Researcher: The site on this DUF4387 domain-containing protein from Jannaschia mixes acidic side chains with hydrophobic ones. How does an antibody Fv satisfy the charges while covering the greasy parts?

The target is: MSELGQIVERIRSKNAGPFWITIDIFCNADGYERVVVIPTEVFAERLRASGLKRFDLPELNVVKISLPRPQIQGSARDRDMHGAALANVLTGMPVL

The starting Fv, numbered sequentially along each chain, is: VH: QVQLVQSGGGVVQPGRSLKLSCLASGYILKYDQFNWVKQRPGRGLEWIGRIRPRNDETHYNQDFKDRFTISRDKSKNTLYLQMNSLRPEDTAVYYCARNDRGYLADWGQGTLVTVSS VL: DIQMTQSPSTLSASVGDRVTITCKASENVGYYFSWYQQKPGKAPKLLIYGIKFLHTGVPSRFSGSGSGTDFTLTISSLQPDDFATYYCGQHDLYSTTFGQGTKVEVK

Here is the predicted structure of the unmutated complex.
Amino acid sequence: MSELGQIVERIRSKNAGPFWITIDIFCNADGYERVVVIPTEVFAERLRASGLKRFDLPELNVVKISLPRPQIQGSARDRDMHGAALANVLTGMPVL
Amino acid sequence: QVQLVQSGGGVVQPGRSLKLSCLASGYILKYDQFNWVKQRPGRGLEWIGRIRPRNDETHYNQDFKDRFTISRDKSKNTLYLQMNSLRPEDTAVYYCARNDRGYLADWGQGTLVTVSS
Amino acid sequence: DIQMTQSPSTLSASVGDRVTITCKASENVGYYFSWYQQKPGKAPKLLIYGIKFLHTGVPSRFSGSGSGTDFTLTISSLQPDDFATYYCGQHDLYSTTFGQGTKVEVK
């Protein structure tokens, strides 16, 4: 069993406007085929999130996950750091 | 929705060859994979192999690799199973099936092949 | 080679029964695991994908569970439409392997 970060080229998260965070999973061709079979619900469970939108971009070998920003007391910097932590949560996700 | 329509079956003598067809219609994604599956009468499902339309890469069950070849005609959206040196134990229904995110969500109706004298 | 072993091979049941079918993989197949239903003269159809997620249109009386190498299909209250043969399957990048099937028949 591998971790997601070991089979993909990189995982990037960023703010997508004021209400959404987008996580991009950049793959090579073989990595994409291993990632695209993962059900959306598995990503939602790993991220402890609801309302996920998923976009499979096969021409780019990308799986994109968009989720509502967590409602967190604190500065905008704290929210940005929590977004980066979500990419790290996916990086450690077990995958075959 | 993808529909898979099969053709090309029939009765053939042992030692002969037969080519099965599977017409794929609807929206086909770059990373879709198409499989051939054998089912002998009263028996379970046996995977033969698959093809990736993006680059025609194939993978085979070793039990079939020496006699069966999977190919496609890109211009017709048609997948083929070439079966050579047919034996009576090749008598079966043959299905084509499409992987949807790794799962065989779409199946053809099946094609009966009978190998007998 | 990944081997998939189903149990039982045949199961007699009545309408209303809780039915449980198991499948054991020879190695960890994770979320590449699925269940299929087949009726005589018909193509198989996908029932459950990713161990536990119902395919579109599948009644909620069907459920899947398990992890790693050990998987279970459950029918909470068997209906007449559920008498069929059930197959587990694994679908990794390079191969597909099916279990030998479990026939659920009228008691």
């Amino acid at each position: 069993m591998s971790e997601l970060g070991q089979i993909v080229e990189r995982i990037r998260s960023k703010n997508a406007g004021p209400f959404w965070i987008t996580i991009d999973i950049f793959c090579n061709a073989d990595g994409y085929e291993r990632v695209v079979v993962i059900p959306t619900e598995v990503f939602a469970e790993r991220l402890r999130a609801s309302g996920l939108k998923r976009f499979d971009l096969p021409e780019l070998n990308v799986v994109k996950i968009s989720l509502p920003r967590p409602q967190i007391q604190g500065s905008a910097r704290d929210r940005d750091m929590h977004g980066a932590a979500l990419a790290n949560v996916l990086t450690g996700m077990p995958v075959l | 929705q993808v529909q898979l329509v099969q053709s090309g079956g029939g009765v053939v003598q042992p030692g002969r060859s037969l080519k099965l067809s599977c017409l794929a219609s609807g929206y086909i994604l770059k990373y879709d994979q198409f499989n051939w599956v054998k089912q002998r009468p009263g028996r379970g499902l046996e995977w033969i192999g698959r093809i990736r339309p993006r680059n025609d890469e194939t993978h085979y069950n070793q039990d079939f690799k020496d006699r069966f070849t999977i190919s496609r005609d890109k211009s017709k959206n048609t997948l083929y199973l070439q079966m050579n040196s047919l034996r009576p134990e090749d008598t079966a229904v043959y299905y084509c099936a499409r992987n949807d995110r790794g799962y065989l969500a779409d199946w053809g109706q099946g094609t009966l092949v009978t190998v007998s004298s | 080679d990944i081997q998939m072993t189903q149990s039982p091979s045949t199961l007699s049941a009545s309408v209303g029964d809780r039915v449980t079918i198991t499948c054991k993989a020879s190695e960890n197949v994770g979320y590449y695991f699925s269940w299929y239903q087949q009726k005589p003269g018909k193509a198989p159809k996908l029932l459950i994908y990713g161990i536990k997620f119902l395919h579109t249109g599948v009644p909620s009386r069907f459920s899947g569970s398990g992890s790693g190498t050990d998987f279970t299909l459950t029918i909470s209250s068997l209906q007449p439409d559920d008498f069929a043969t059930y197959y587990c399957g694994q679908h990794d990048l390079y191969s597909t392997t099916f279990g030998q099937g479990t026939k659920v028949e009228v008691k």

Modeller: Every structure and outcome here is computed from a predicted interface, not measured. Initially, the heavy chain supplies salt bridges to target E33, D56 and E59, while the light chain lies over target V37, P39, V42 and L96.

Researcher: Does heavy G102I with light F53R make the binder stickier?

Modeller: No, it is predicted to be less sticky. Heavy G102 grazes target V37, and light F53 rests on target P39, E41 and V42. The variant has no reliable pose, so crowding by isoleucine and loss of the ring are only guesses.

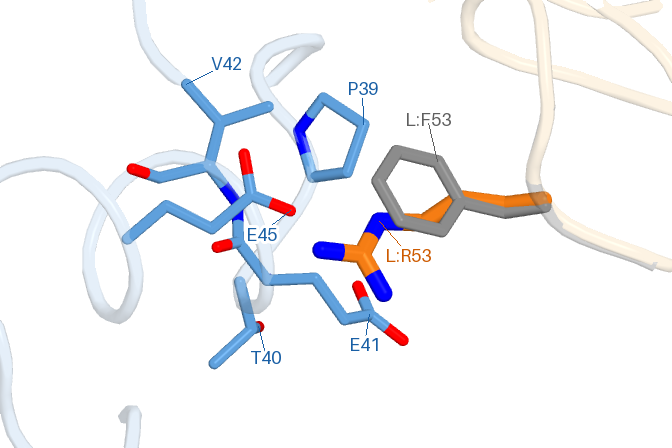
Light F53R, overlaid on the earlier pose, near target P39, E41 and V42, with the old side chain gray, the new orange and the target blue. Each close-up shows one of several predicted models, with close polar atoms joined by dashes; the text counts only contacts that most of the models share.

Researcher: Is heavy R101F with light V29A likely to strengthen binding?

Modeller: No, it probably weakens it greatly. Heavy R101 pairs with target D56 and leans on target R54 despite their like charges; light V29 just brushes target L96. The new pose is uncertain, but phenylalanine cannot form that salt bridge.

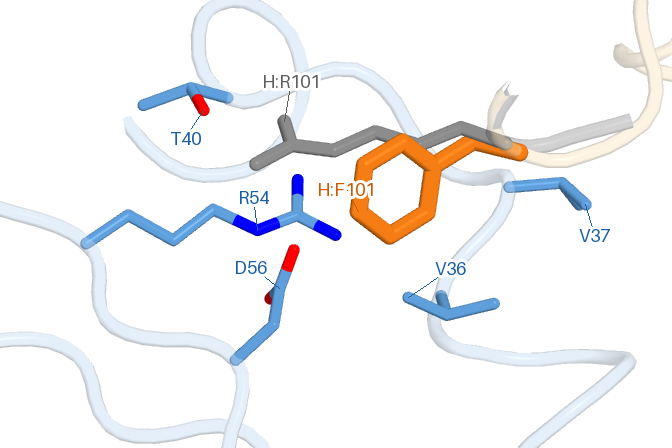
Heavy R101F, overlaid on the earlier pose, near target R54 and D56.

Researcher: Would heavy E57R with light D92Y bind more weakly or more strongly?

Modeller: More strongly, most likely, and this becomes the working design. Neither old residue holds a steady contact. Heavy R57 now bridges to target D30 and E33, and light Y92 meets target L96. Reversing a charge beside two acids plausibly helps, though the swaps arrive together.

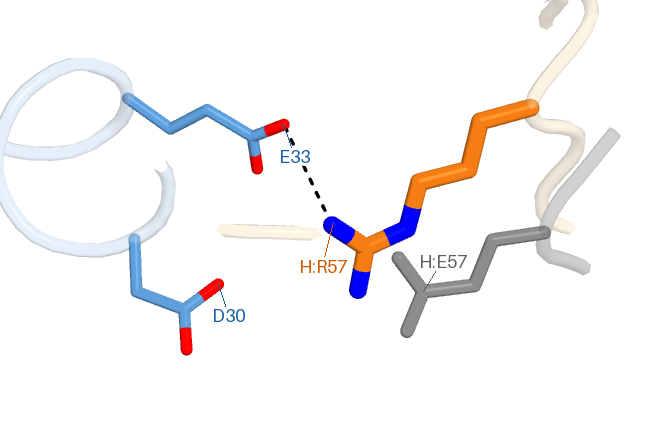
Heavy E57R with target D30 and E33.

Researcher: Where does light Y49I/F53I stand against the working design?

Modeller: Behind it in predicted binding. Light Y49, a framework residue, covers target P39 and hydrogen-bonds to target E41; isoleucine does neither. Light I53 reaches E41 but loses P39 and V42. Branched side chains seem poor substitutes for these broad rings.

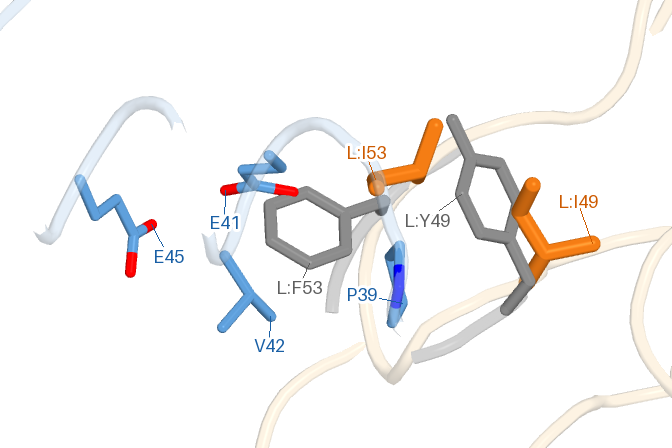
Light Y49I/F53I near target P39, E41 and V42.

Researcher: After light F53L/Y94V, does binding go down?

Modeller: Yes, the prediction falls sharply. Light F53 spans target P39, E41 and V42, while light Y94 only skims target D30 and E33. Without a trustworthy new pose, contacts cannot explain the size of the drop.

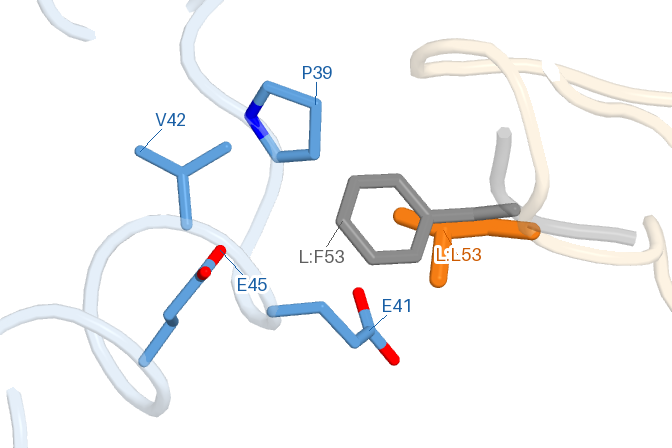
Light F53L near target P39, E41 and V42.

Researcher: Does heavy R52Y/R101Y make it stickier?

Modeller: No, less sticky in the model. Heavy Y52 still touches target E33, and heavy Y101 hydrogen-bonds to target D56, but both arginines' salt bridges to those acids are gone. Neutral contacts apparently do not compensate, even with heavy K30 gaining a bridge to target E59.

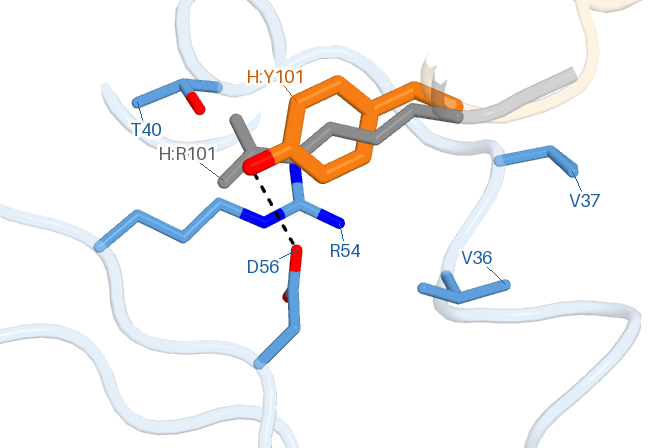
Heavy R101Y near target R54 and D56.

Researcher: Is heavy R57L with light F53L likely to strengthen binding?

Modeller: No, it probably weakens it. Heavy L57 gives up the bridges to target D30 and E33. Light L53 retains only target E41, and light Y49 slips off target P39. Either swap could be responsible.

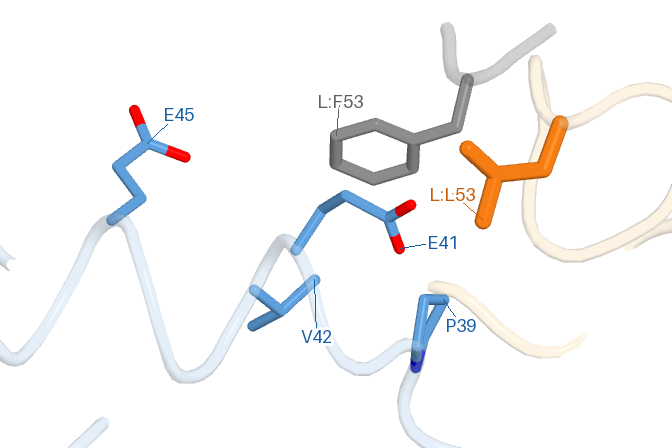
Light F53L beside target P39, E41 and V42.

Researcher: Would light G30L/Y31F bind more weakly or more strongly?

Modeller: Much more strongly, most likely, so both swaps enter the working design. Light G30 hardly reaches target L96, whereas leucine nestles against target M1, P94, V95 and L96, where the chain's ends meet. Light F31 keeps target P39 and V42 and adds I38. Light Y32 also shifts its backbone hydrogen bond from target R34 to L96. Burying more hydrophobic surface is the likely gain.

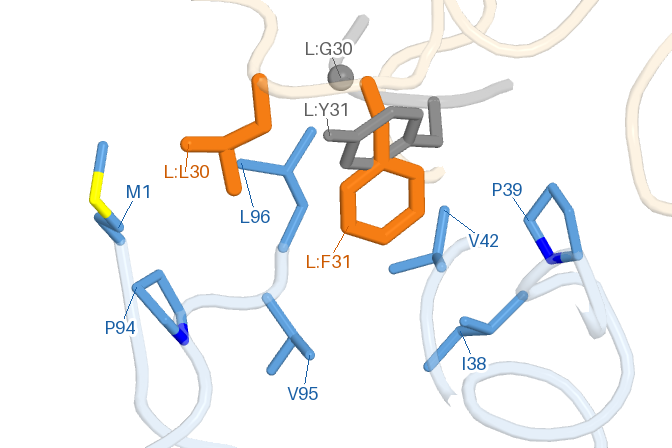
Light G30L/Y31F with target M1, I38, P39, V42, P94, V95 and L96.

Researcher: Where does heavy R101K/G102S stand?

Modeller: About level in the prediction, so the working design stays. Heavy K101 loses the bridge to target D56 but keeps target V37 and R54 and adds P39. Heavy S102 sits more firmly on V37 than glycine does. The added packing may offset the lost bridge.

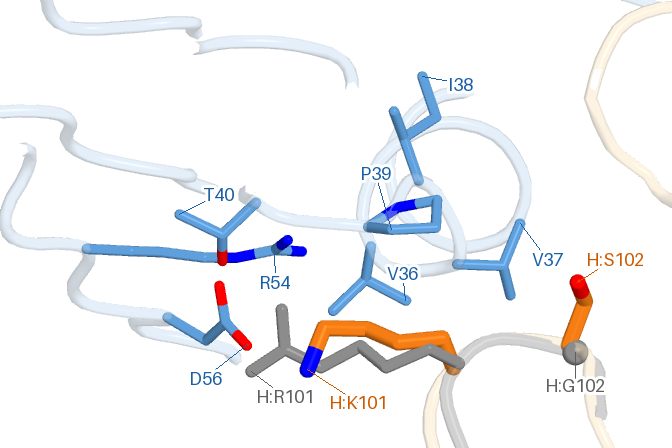
Heavy R101K/G102S near target V37, P39, R54 and D56.

Researcher: After heavy R54K with light F53W, does binding go down?

Modeller: No, it is expected to stay level, and neither swap is kept. Heavy K54 preserves the hydrogen bond to target N61 but drops the one to target P58's backbone. Light W53 adds target V42 to phenylalanine's current partners, E41 and E45. Both swaps conserve the chemistry, which may explain the tolerance.

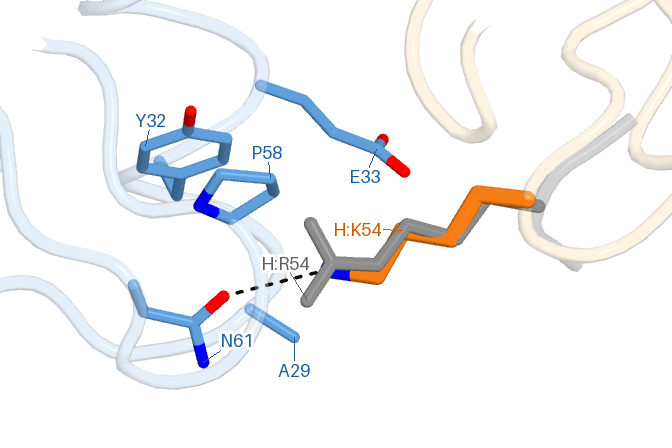
Heavy R54K near target P58 and N61.

Researcher: Does heavy Q33V with light K52R make it stickier?

Modeller: No, predicted binding is weaker. Heavy V33 loses glutamine's faint touch on target E33 and V37, while light R52 keeps lysine's salt bridge to target E45. Such small contact changes do not explain the decline.

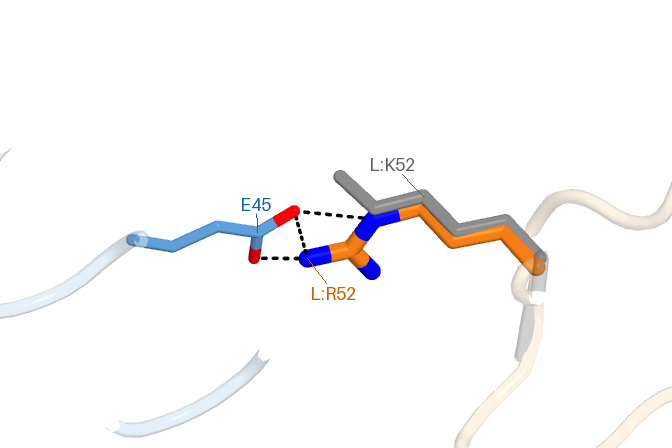
Light K52R with target E45.

Researcher: Is light F53N/Y94M likely to strengthen binding?

Modeller: No, it probably weakens it severely. Light F53 lies against target E41 and E45, and light Y94 grazes target R34. No dependable pose emerges. Both designs that replace these rings together fare very badly, without showing which matters more.

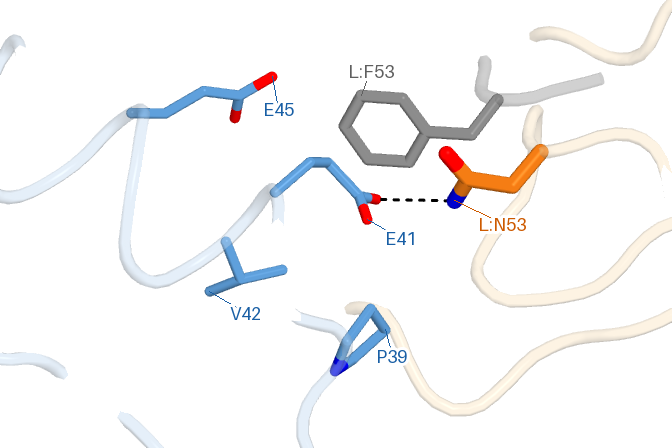
Light F53N near target E41 and E45.

Researcher: Would heavy G102S with light Y92D bind more weakly or more strongly?

Modeller: More strongly, most likely, and the working design takes both, restoring the original light D92. Heavy S102, like glycine, only grazes target V37, and light D92 has less contact with target L96 than tyrosine has. However, heavy R101 gains a hydrogen bond to target V36's backbone. Serine might be positioning its neighbour, though no design tests it alone.

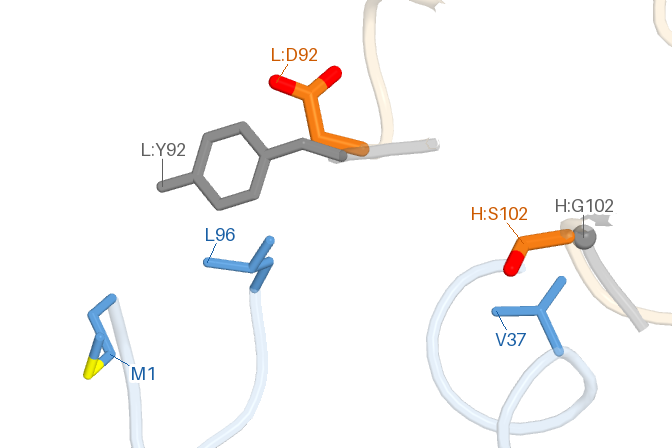
Heavy G102S and light Y92D near target V37 and L96.

Researcher: Where does heavy Q33F with light D92Y stand?

Modeller: Behind the working design, by prediction. Heavy F33 loses the slight contact with target V37. Light Y92 settles on target L96 again, but light Y32 loses its hydrogen bond to that residue's backbone. Extra packing there is evidently no guarantee of improvement.

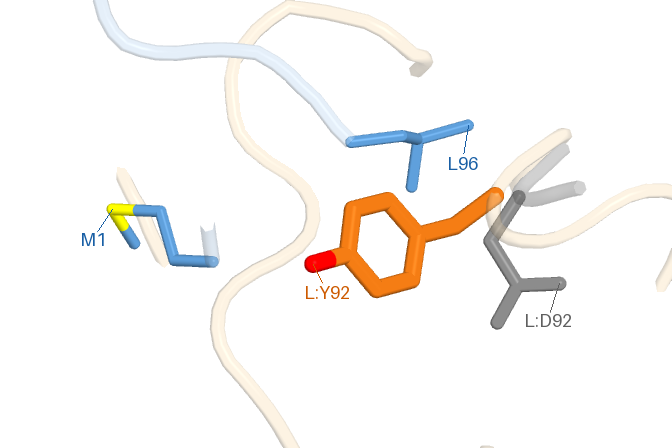
Light D92Y near target M1 and L96.

Researcher: After heavy R54L with light F31L, does binding go down?

Modeller: Yes, steeply in the model. Heavy L54 cannot hydrogen-bond to target N61, and light L31 keeps target V42 but leaves I38 and P39. Hydrogen bonds from heavy Y31 to target E59 and from light Y32 to target L96 vanish too. Disturbing both chains' footholds may account for the large loss.

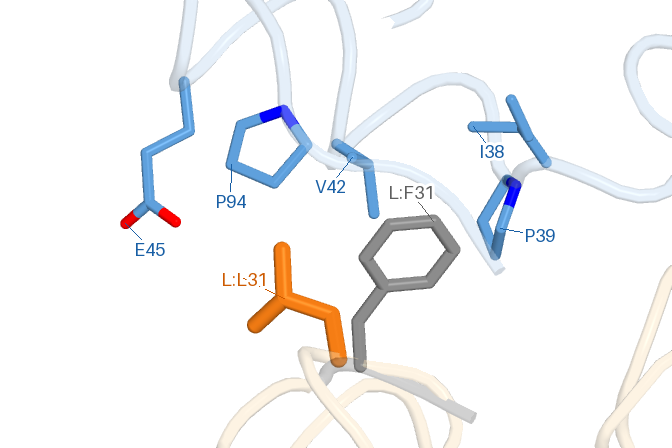
Light F31L near target I38, P39 and V42.

Researcher: Does light F53L/L93V make it stickier?

Modeller: No, it is computed to be less sticky. Light positions 53 and 93 still touch target E41 and R34 respectively. Elsewhere, light Y49 loses target P39, and heavy Y31 trades target P58 and E59 for V36 and D56. The smaller side chains may let the Fv shift.

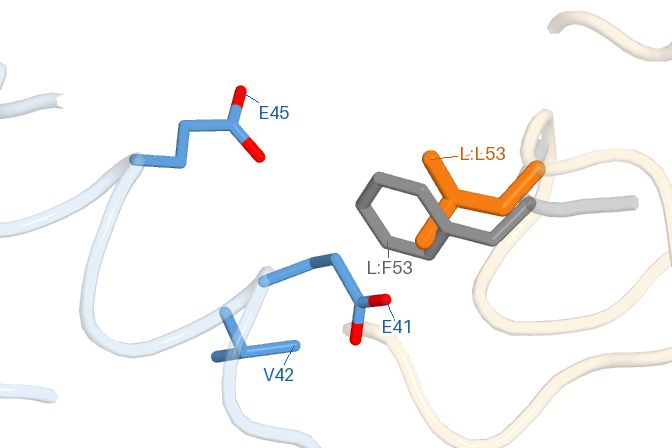
Light F53L near target E41, V42 and E45.

Researcher: Which design is best overall?

Modeller: The one carrying heavy E57R/G102S and light G30L/Y31F. It is predicted to bind far better than the start, with a confidently modelled interface.

Its sequence is: VH: QVQLVQSGGGVVQPGRSLKLSCLASGYILKYDQFNWVKQRPGRGLEWIGRIRPRNDRTHYNQDFKDRFTISRDKSKNTLYLQMNSLRPEDTAVYYCARNDRSYLADWGQGTLVTVSS VL: DIQMTQSPSTLSASVGDRVTITCKASENVLFYFSWYQQKPGKAPKLLIYGIKFLHTGVPSRFSGSGSGTDFTLTISSLQPDDFATYYCGQHDLYSTTFGQGTKVEVK

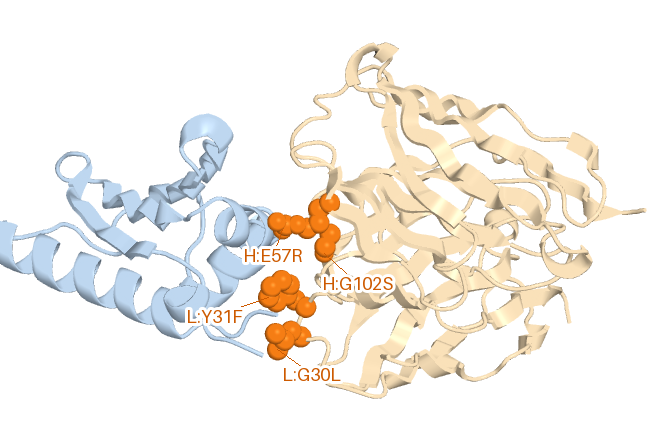
The final complex, with the target pale blue, the binder pale orange and side chains differing from the start as orange spheres.

Researcher: What does this target want from a binder?

Modeller: The predictions favor positive charges facing its acids: heavy R52 and R57 at target E33, with R57 also reaching D30; heavy R101 at target D56; heavy K30 at target E59; and light K52 at target E45. Heavy 54 suits a long, basic hydrogen-bond donor for target N61, and heavy 102 a small residue.

They also favor hydrophobic cover from the light chain: leucine at 30 against target M1 and P94 through L96, phenylalanine at 31 over target I38, P39 and V42, and aromatics at 49 and 53 around target E41.

Avoid neutralizing the heavy-chain arginines, replacing those light-chain rings with nonaromatic residues, or making heavy Q33 hydrophobic. Since every swap comes paired with another, these single-position preferences remain inferences.